User: Which surface does this minibinder cover on its target, the DUF1795 domain-containing protein from Cyclobacterium amurskyense?

Target: MSLDEYYQTFVTYGGLEELSSYEKLSEGEETINGLKGKWFECKYKDRGIFVTNLIYLIPKGDKIFMLTSFSSTEKYPKYKDNFLGMIKSFEAM

Starting design: MSEVLTEEEMEKLEKLYKKFAKKLLEEVVKEYDLEEAESALIQKFNQFFNQLTGNVIPKNFSKEETIKVMRERWKLHREAAEILFDALKKLEKQ

Backbone model:
């Protein structure tokens, strides 16, 4: 499967439909250290709390890496840049 | 952790998330003021979650196996989020 097919598989069949109050906020593509990836932001409500998530799919070699960062929706704007920094350091893993 | 997980393996991961959150909360309360402690708790827990959960899908997996891993990730994600939020509530009571 291509990166786009992994992304569509995730957003269609990955279990997102089971999340309460699910909303996709944004999506995009980014090349990090020569690796093309696809990402999206979403939120959902679980046990009374809205959670905002940044999910990144990065193909490398024979694997797809799925990096996820999250916080409560209220705190997410404060920590989003830190989450992006963690994803941009992916190659060092 | 790059394969489809059993229920027993899922429970082990949830216990590890809880142990890590408890230990991390104790450390950040002692080392940092409230704002720095919150930042450390959120960032280090997210790092631990990504390292421990096996955020890898082999490309030779079938579509069906790929979907199973993706769905298992969301189950773990929801439990991990709850654990982090409980730790943050405890931090705010300090």
């Amino acid at each position: 499967m291509s990166l786009d097919e992994y992304y569509q598989t995730f957003v269609t069949y990955g279990g997102l439909e089971e999340l309460s109050s699910y909303e996709k906020l944004s999506e995009g593509e980014e090349t990090i250290n020569g690796l093309k990836g696809k990402w999206f932001e979403c939120k959902y409500k679980d046990r009374g709390i809205f959670v905002t998530n940044l999910i990144y799919l990065i193909p490398k070699g024979d694997k797809i890496f799925m990096l996820t960062s999250f916080s409560s929706t209220e705190k997410y704007p404060k920590y989003k840049d830190n989450f992006l920094g963690m994803i941009k350091s992916f190659e060092a893993m | 952790m790059s394969e489809v997980l059993t229920e027993e393996e899922m429970e082990k991961l949830e216990k590890l998330y809880k142990k890590f959150a408890k230990k991390l909360l104790e450390e950040v309360v002692k080392e940092y003021d409230l704002e720095e402690a919150e930042s450390a708790l959120i960032q280090k827990f997210n790092q631990f979650f990504n390292q421990l959960t096996g955020n890898v899908i082999p490309k030779n997996f079938s579509k069906e196996e790929t979907i199973k891993v993706m769905r298992e990730r969301w189950k773990l994600h929801r439990e991990a989020a709850e654990i982090l939020f409980d730790a943050l509530k405890k931090l705010e009571k300090q």

Model: It covers a sheet and its flanking helices. Binder helices 2 and 3 surround target Phe70, while a short binder strand and its adjoining loops pair with the target backbone around Ile64 and Met66. Every structure and effect on binding described here is computed rather than measured.

User: What does Glu35Ser/Ile42Ala/Met70Thr do?

Model: In helix 2, Glu35 pairs with target Lys78 and Ile42 rests on target Tyr79 and Phe83; in helix 3, Met70 meets target Thr9 and Phe10. Computed binding goes down sharply. No reliable pose emerges, but shorter side chains plausibly sacrifice both charge pairing and hydrophobic contact.

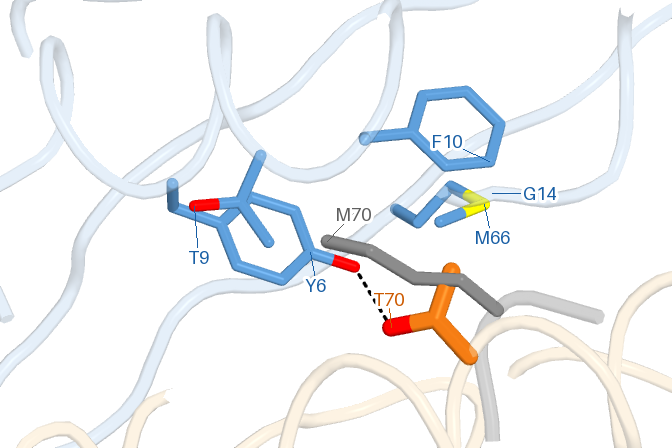
Met70Thr near target Thr9 and Phe10, with the old side chain gray, the new orange and target residues blue. These views use one predicted model apiece and draw its polar contacts as dashes; the text goes by what most predictions agree on, which may be fewer bonds.

User: And Ile57Phe/Lys59Asp/Phe85Met?

Model: Strand residue Ile57 and loop residue Lys59 make backbone bonds to target Ile64 and Asp62, while Phe85 covers target Ile49, Val51, Ser71 and Ser72. This mutant is far inferior by the score. Phe57 reaches target Tyr6, but those backbone bonds vanish and Met85 finds no stable partner, probably loosening both regions.

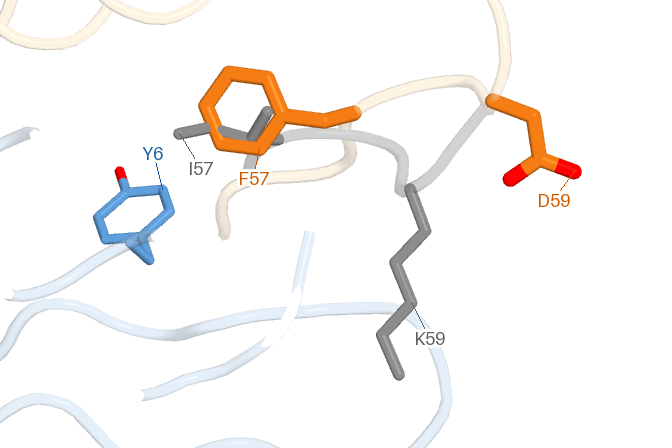
Lys59Asp and Ile57Phe with target Tyr6, the old binder overlaid on the new pose.

User: What about Ile57Trp/Met70Thr/Arg73Leu?

Model: Ile57 pairs with target Ile64, Met70 touches target Thr9 and Phe10, and Arg73 hydrogen-bonds to target Thr68. Computed binding goes down. Trp57 keeps the pairing and adds hydrophobic contacts, perhaps too little to offset the smaller Thr70 and the hydrogen bond Leu73 cannot make.

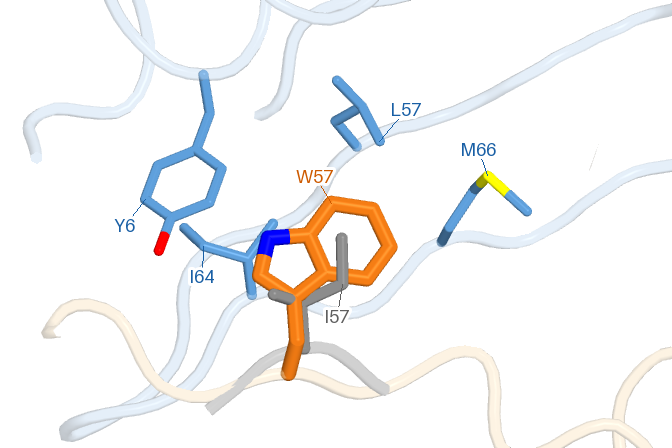
Ile57Trp among target Tyr6, Leu57, Ile64 and Met66.

User: How does Glu38Asp/Glu82Gln/Glu92Met fare?

Model: These glutamates form salt bridges: Glu38 with target Lys75 and Lys78, Glu82 with target Arg47, and Glu92 with target Lys75. By the score, the mutant is inferior. Of those bridges, only Asp38's to Lys75 remains, suggesting that these basic residues favor acids with enough reach.

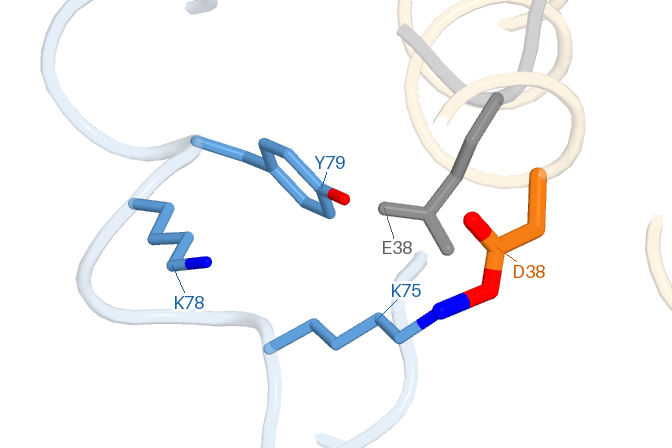
Glu38Asp beside target Lys75, Lys78 and Tyr79.

User: What happens with Glu38Gln/Asn46Trp/Asn50His?

Model: Glu38 engages the target lysines, while Asn46 and Asn50 hydrogen-bond to the target backbone at Phe70 and Thr68. Computed binding drops steeply. His50 still bonds to backbone, but Trp46 merely leans on Phe70 and Gln38 disengages, so lost polar contacts may be responsible.

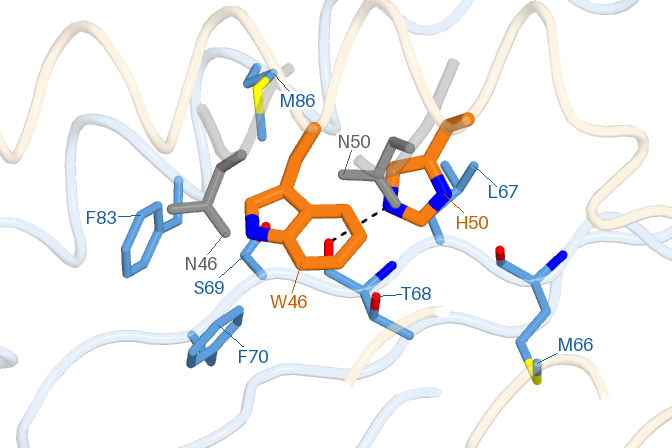
Asn46Trp and Asn50His with target Met66, Thr68 and Phe70.

User: And Glu38Leu/Ile57Leu/Glu79Leu?

Model: Besides its salt bridges, Glu38 hydrogen-bonds to target Tyr79; Ile57 pairs with target Ile64, and Glu79 grazes target Arg47. The result is inferior by the score. Leu57 preserves the pairing, whereas Leu38 hardly reaches the target and Leu79 makes no lasting contact. Removing the acids is a plausible cause.

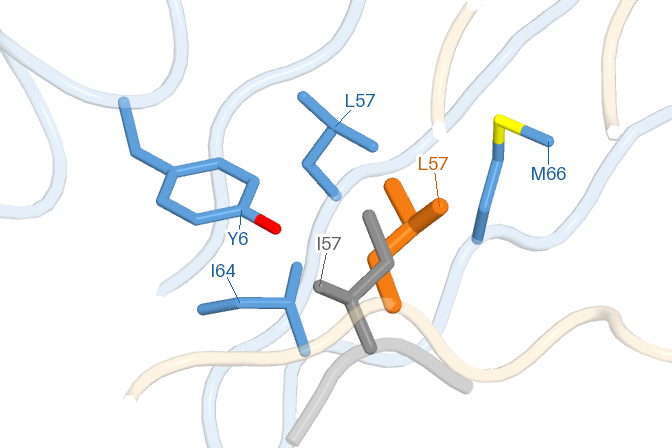
Ile57Leu among target Tyr6, Leu57, Ile64 and Met66.

User: What comes of Glu79Asp/Ala81Pro/Glu92Ala?

Model: Along helix 3, Glu79 brushes target Arg47, Ala81 touches target Phe70, and Glu92 pairs with target Lys75. Computed binding goes down substantially. Pro81 still meets Phe70, but proline lacks the amide hydrogen a helix needs, and distortion may compound the lost salt bridge.

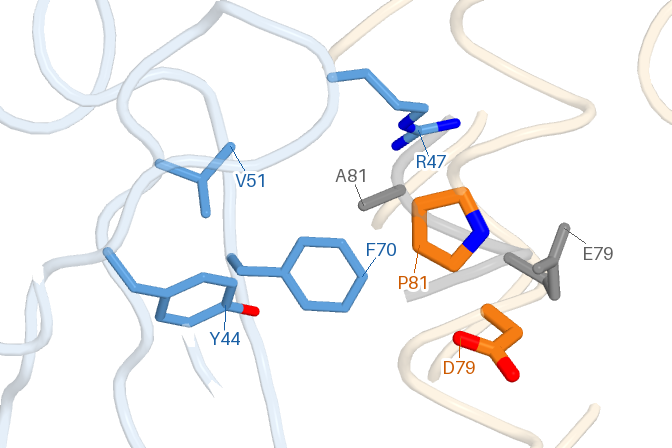
Ala81Pro and Glu79Asp with target Arg47, Val51 and Phe70.

User: How about Phe49Val/Lys59Ile/Lys63Gln?

Model: Phe49 lies against target Phe70, Lys59 bonds to target Gly61 and Asp62, and binder Lys63 touches target Thr9 and Tyr13. The score rates this mutant inferior. Val49 loses Phe70, Ile59 loses Gly61, and Gln63 shifts to target Met1; any of these could contribute.

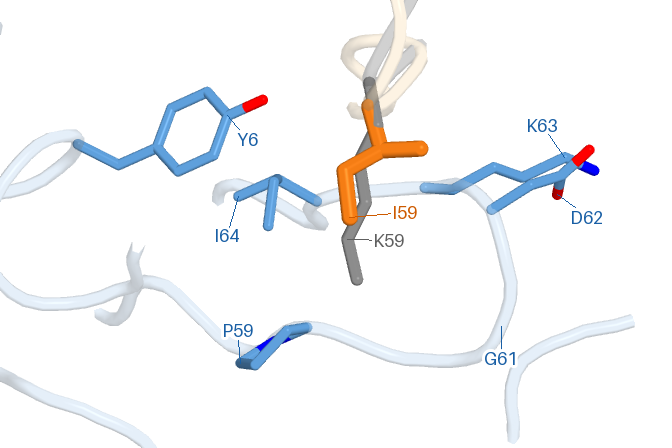
Lys59Ile near target Tyr6, Gly61 and Asp62.

User: What does Gln47Glu/Arg71Ile/Ala80Glu give?

Model: Gln47 touches target Met86, Arg71 bridges to target Glu17 and Glu18, and Ala80 skims target Phe70. Computed binding falls a long way, and the pose is uncertain. Possibly the acidic patch misses its arginine, or the aromatic ring tolerates a charged neighbor poorly.

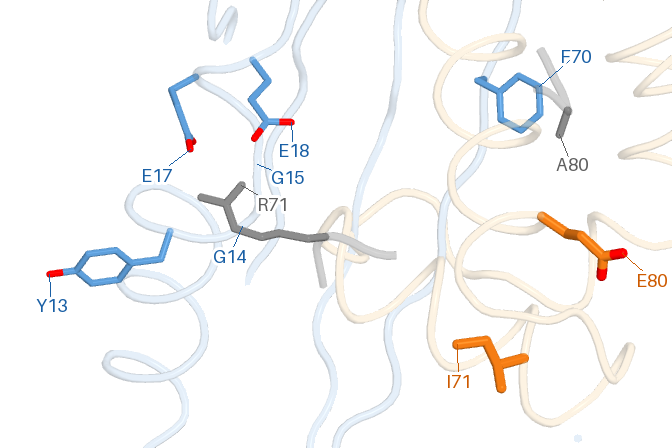
Arg71Ile and Ala80Glu with target Glu17, Glu18 and Phe70, the mutant overlaid on the earlier pose.

User: And Gln43Leu/Gln47Lys/Val56Glu?

Model: Gln43 touches target Asn82, Gln47 target Met86, and Val56 target Lys63 and Phe65. This mutant is superior by the score and, as the best design so far, carries its replacements forward. Leu43 spreads across target Tyr79, Asn82, Phe83 and Met86, Lys47 retains Met86, and Glu56 adds a salt bridge to target Lys63. Hydrophobic coverage and charge pairing may both help.

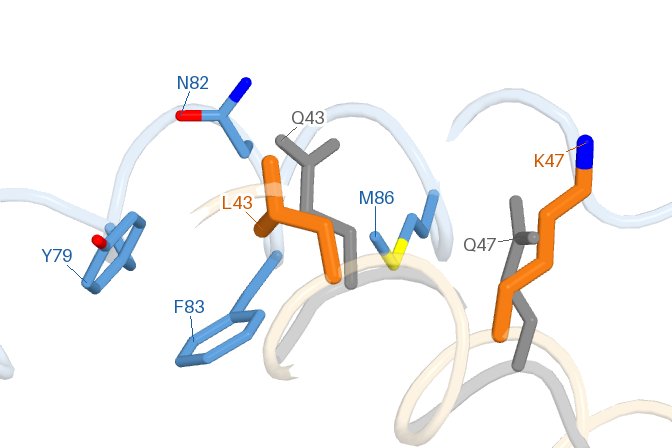
Gln43Leu and Gln47Lys with target Tyr79, Asn82, Phe83 and Met86.

User: What about Leu43His/Ile67Leu/Ala81Val?

Model: Leu43 covers that patch, Ile67 meets target Thr9 and Tyr13, and Ala81 meets target Phe70. Computed binding is essentially unchanged, and the replacements are not kept. His43 touches only target Met86, Leu67 keeps the same partners, and Val81 adds target Val51, so gains and losses may cancel.

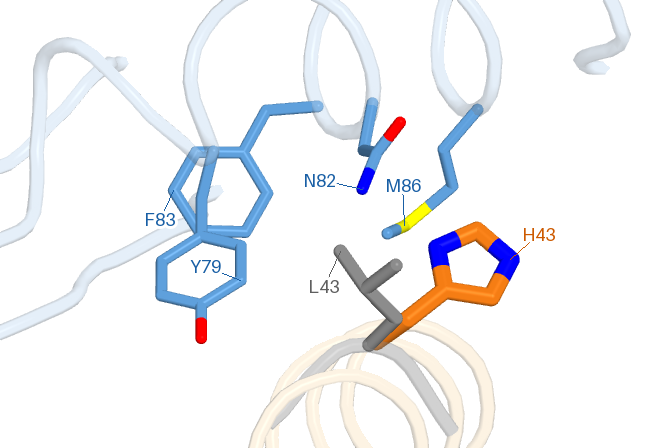
Leu43His with target Tyr79, Asn82, Phe83 and Met86.

User: How does Glu38Val/Leu43Gln/Asn46Leu compare?

Model: Glu38 pairs with target Lys75, Leu43 sits around target Phe83, and Asn46 bonds to the backbone of target Phe70. The mutant is markedly inferior by the score. The binder shifts, with Val38 and Leu46 disengaged and Gln43 bonding to target Thr68. The replaced residues probably help position helix 2.

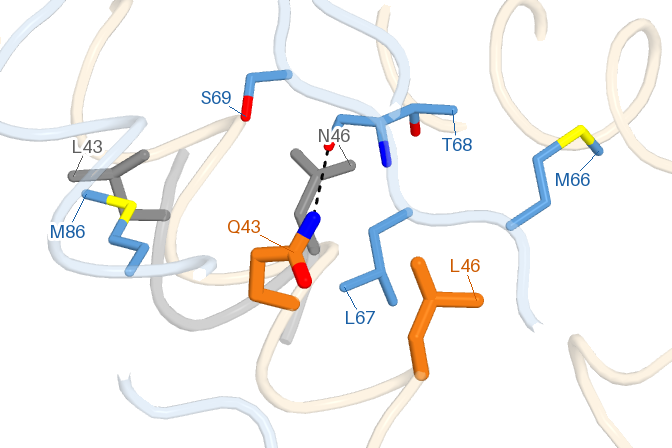
Leu43Gln and Asn46Leu with target Thr68 and Met86, the old binder overlaid on the new pose.

User: And Phe45Thr/Met70Arg/Arg71Ile?

Model: Phe45 contacts target Phe70, binder Met70 lies on target Tyr6, Thr9 and Phe10, and Arg71 pairs with target Glu17 and Glu18. Computed binding plunges. With no dependable pose the explanation is tentative: aromatic contact and salt bridges are removed, while a charge faces a largely hydrophobic patch.

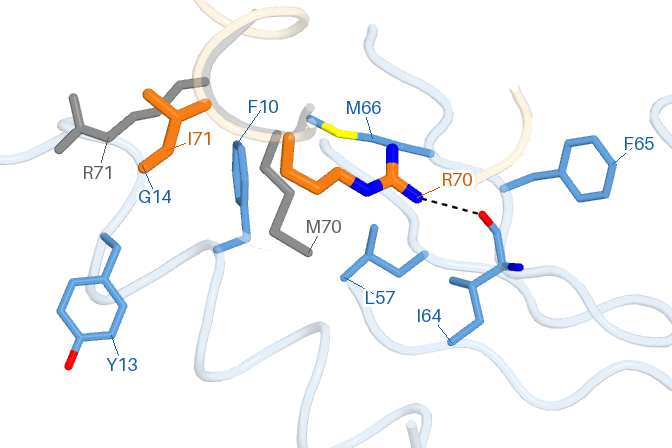
Met70Arg and Arg71Ile with target Phe10, Tyr13 and Met66.

User: What follows from Leu43Glu/Arg73Tyr/Trp74Arg?

Model: Leu43 covers the target's Phe83 patch, Arg73 bonds to the backbone of target Met66, and Trp74 nestles among target residues including Phe10, Leu16, Leu19 and Tyr44. By the score, this is inferior. Tyr73 bonds to the target backbone at Met66 and Thr68, but Glu43 and Arg74 cover less surface, and their charges likely suit these hydrophobic sites poorly.

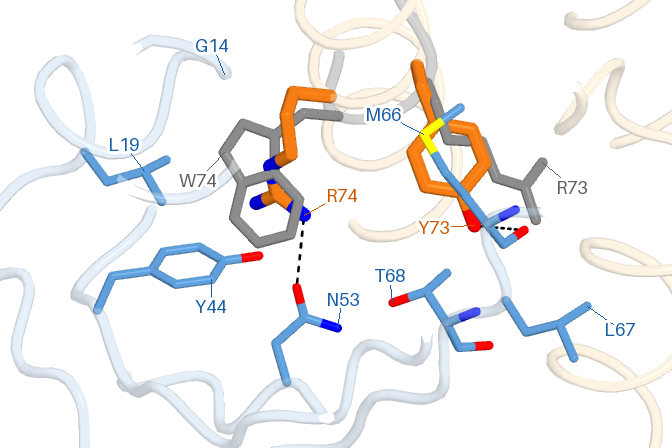
Trp74Arg and Arg73Tyr with target Tyr44, Asn53, Met66 and Thr68.

User: What about Glu35Leu/Asn46Glu/Glu82Asp?

Model: Glu35 and Glu82 pair with target Lys78 and Arg47, and Asn46 bonds to target Phe70's backbone. Computed binding goes far down. The pose moves, with Leu35 on Phe70 and Glu46 scarcely in contact, though Asp82 keeps its bridge. Glutamate's inability to donate a hydrogen bond as asparagine does may contribute.

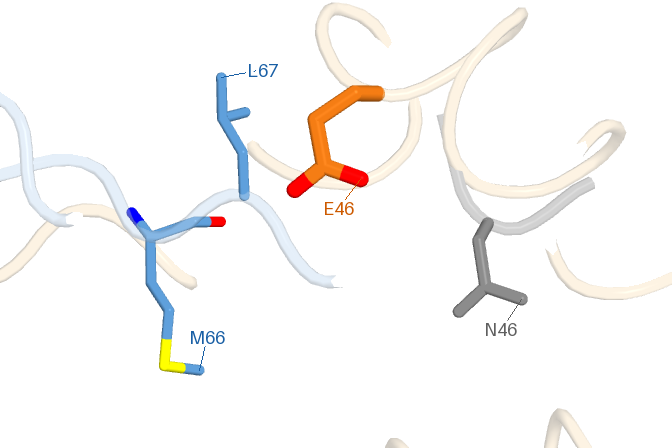
Asn46Glu with target Met66 and Leu67, the old binder overlaid on the new pose.

User: And Asn55Gly/Arg73Tyr/Trp74Asn?

Model: Loop residue Asn55 and helix residue Arg73 both bond to target Met66's backbone, and Trp74 fills the site around target Phe10 and Leu16. Computed binding goes up, making this the best design so far, with all its replacements kept. Gly55 preserves the backbone bond. Tyr73 bonds to the target backbone at Met66 and Thr68 and to the Thr68 side chain, while Asn74 retains Phe10 and Leu16 and bonds to target Gly14's backbone. These bonds may outweigh the lost bulk, though Tyr73 also appears in an inferior mutant and cannot take sole credit.

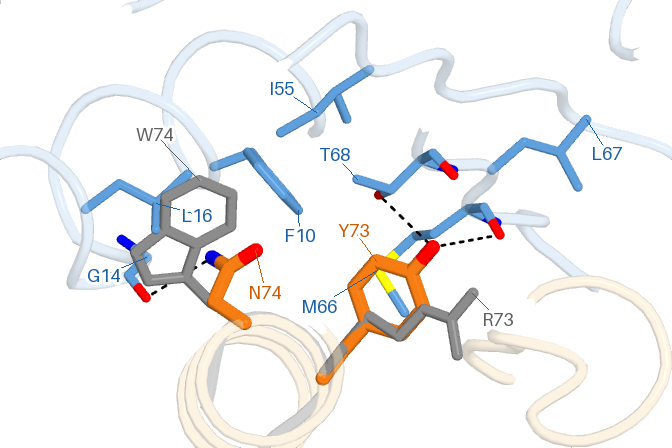
Trp74Asn and Arg73Tyr with target Phe10, Gly14, Met66 and Thr68.

User: How does Leu34Lys/Ala80Gly/Gln94Asn fare?

Model: Of the old residues, only Ala80 consistently touches the target, at Phe70. The mutant proves inferior by the score. Gly80 just grazes the ring and may weaken helix 3; Lys34 and Asn94 stay off the interface, so contacts cannot explain any part they play.

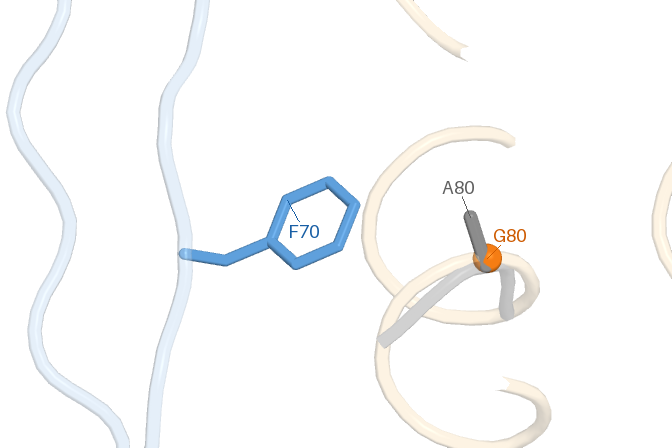
Ala80Gly beside target Phe70.

User: What does Glu35Ala/Phe49Arg/Phe85Val do?

Model: Glu35 pairs with target Lys78, Phe49 meets target Phe70, and Phe85 covers the patch around target Ile49 and Val51. Computed binding goes down heavily. Arg49 gains hydrogen bonds to target Thr68, but Ala35 loses the bridge and Val85 hardly reaches its patch, which probably costs more.

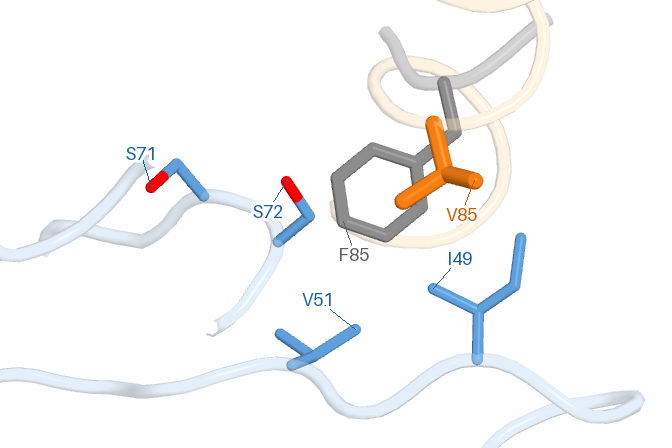
Phe85Val with target Ile49, Val51, Ser71 and Ser72.

User: Which design is best overall?

Model: The one combining Gln43Leu/Gln47Lys/Val56Glu with Asn55Gly/Arg73Tyr/Trp74Asn. It is far superior to the start by the score, and its interface is predicted with confidence.

Final design: MSEVLTEEEMEKLEKLYKKFAKKLLEEVVKEYDLEEAESALILKFNKFFNQLTGGEIPKNFSKEETIKVMREYNKLHREAAEILFDALKKLEKQ

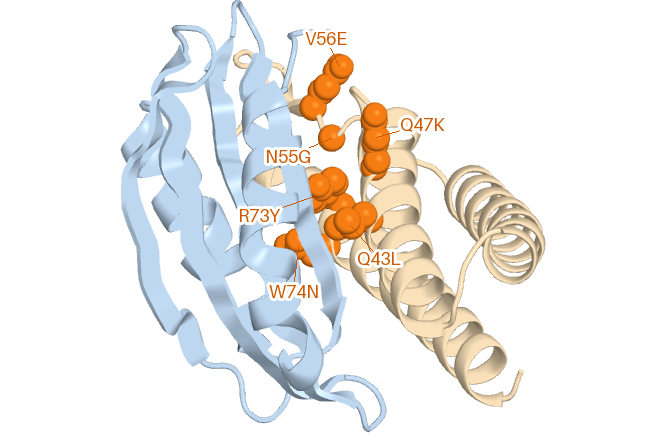
The final complex, target pale blue and binder pale orange, with side chains that differ from the start as orange spheres.

User: So what does this target want from a binder?

Model: Since replacements come in groups, individual roles are inferred. The predictions favor hydrophobic cover: binder Phe45, Phe49, Ala80 and Leu84 around target Phe70, with alanine or valine at 81; Ile42 and Leu43 on target Tyr79 and Phe83; Met70 by target Phe10; and a large ring at 85 over target Ile49 and Val51.

They also favor hydrogen bonds to the target backbone, from binder Asn46, Tyr73, Asn74 and the stretch from 55 to 59. Around these, charges should be complementary, with glutamates at binder positions 35, 38, 56, 82 and 92 facing basic residues, and Arg71 facing target Glu18. The predictions disfavor mutants that strip those charges, replace Asn46, shrink the phenylalanines, put charge at 43, 70 or 74, or bring proline or glycine into helix 3.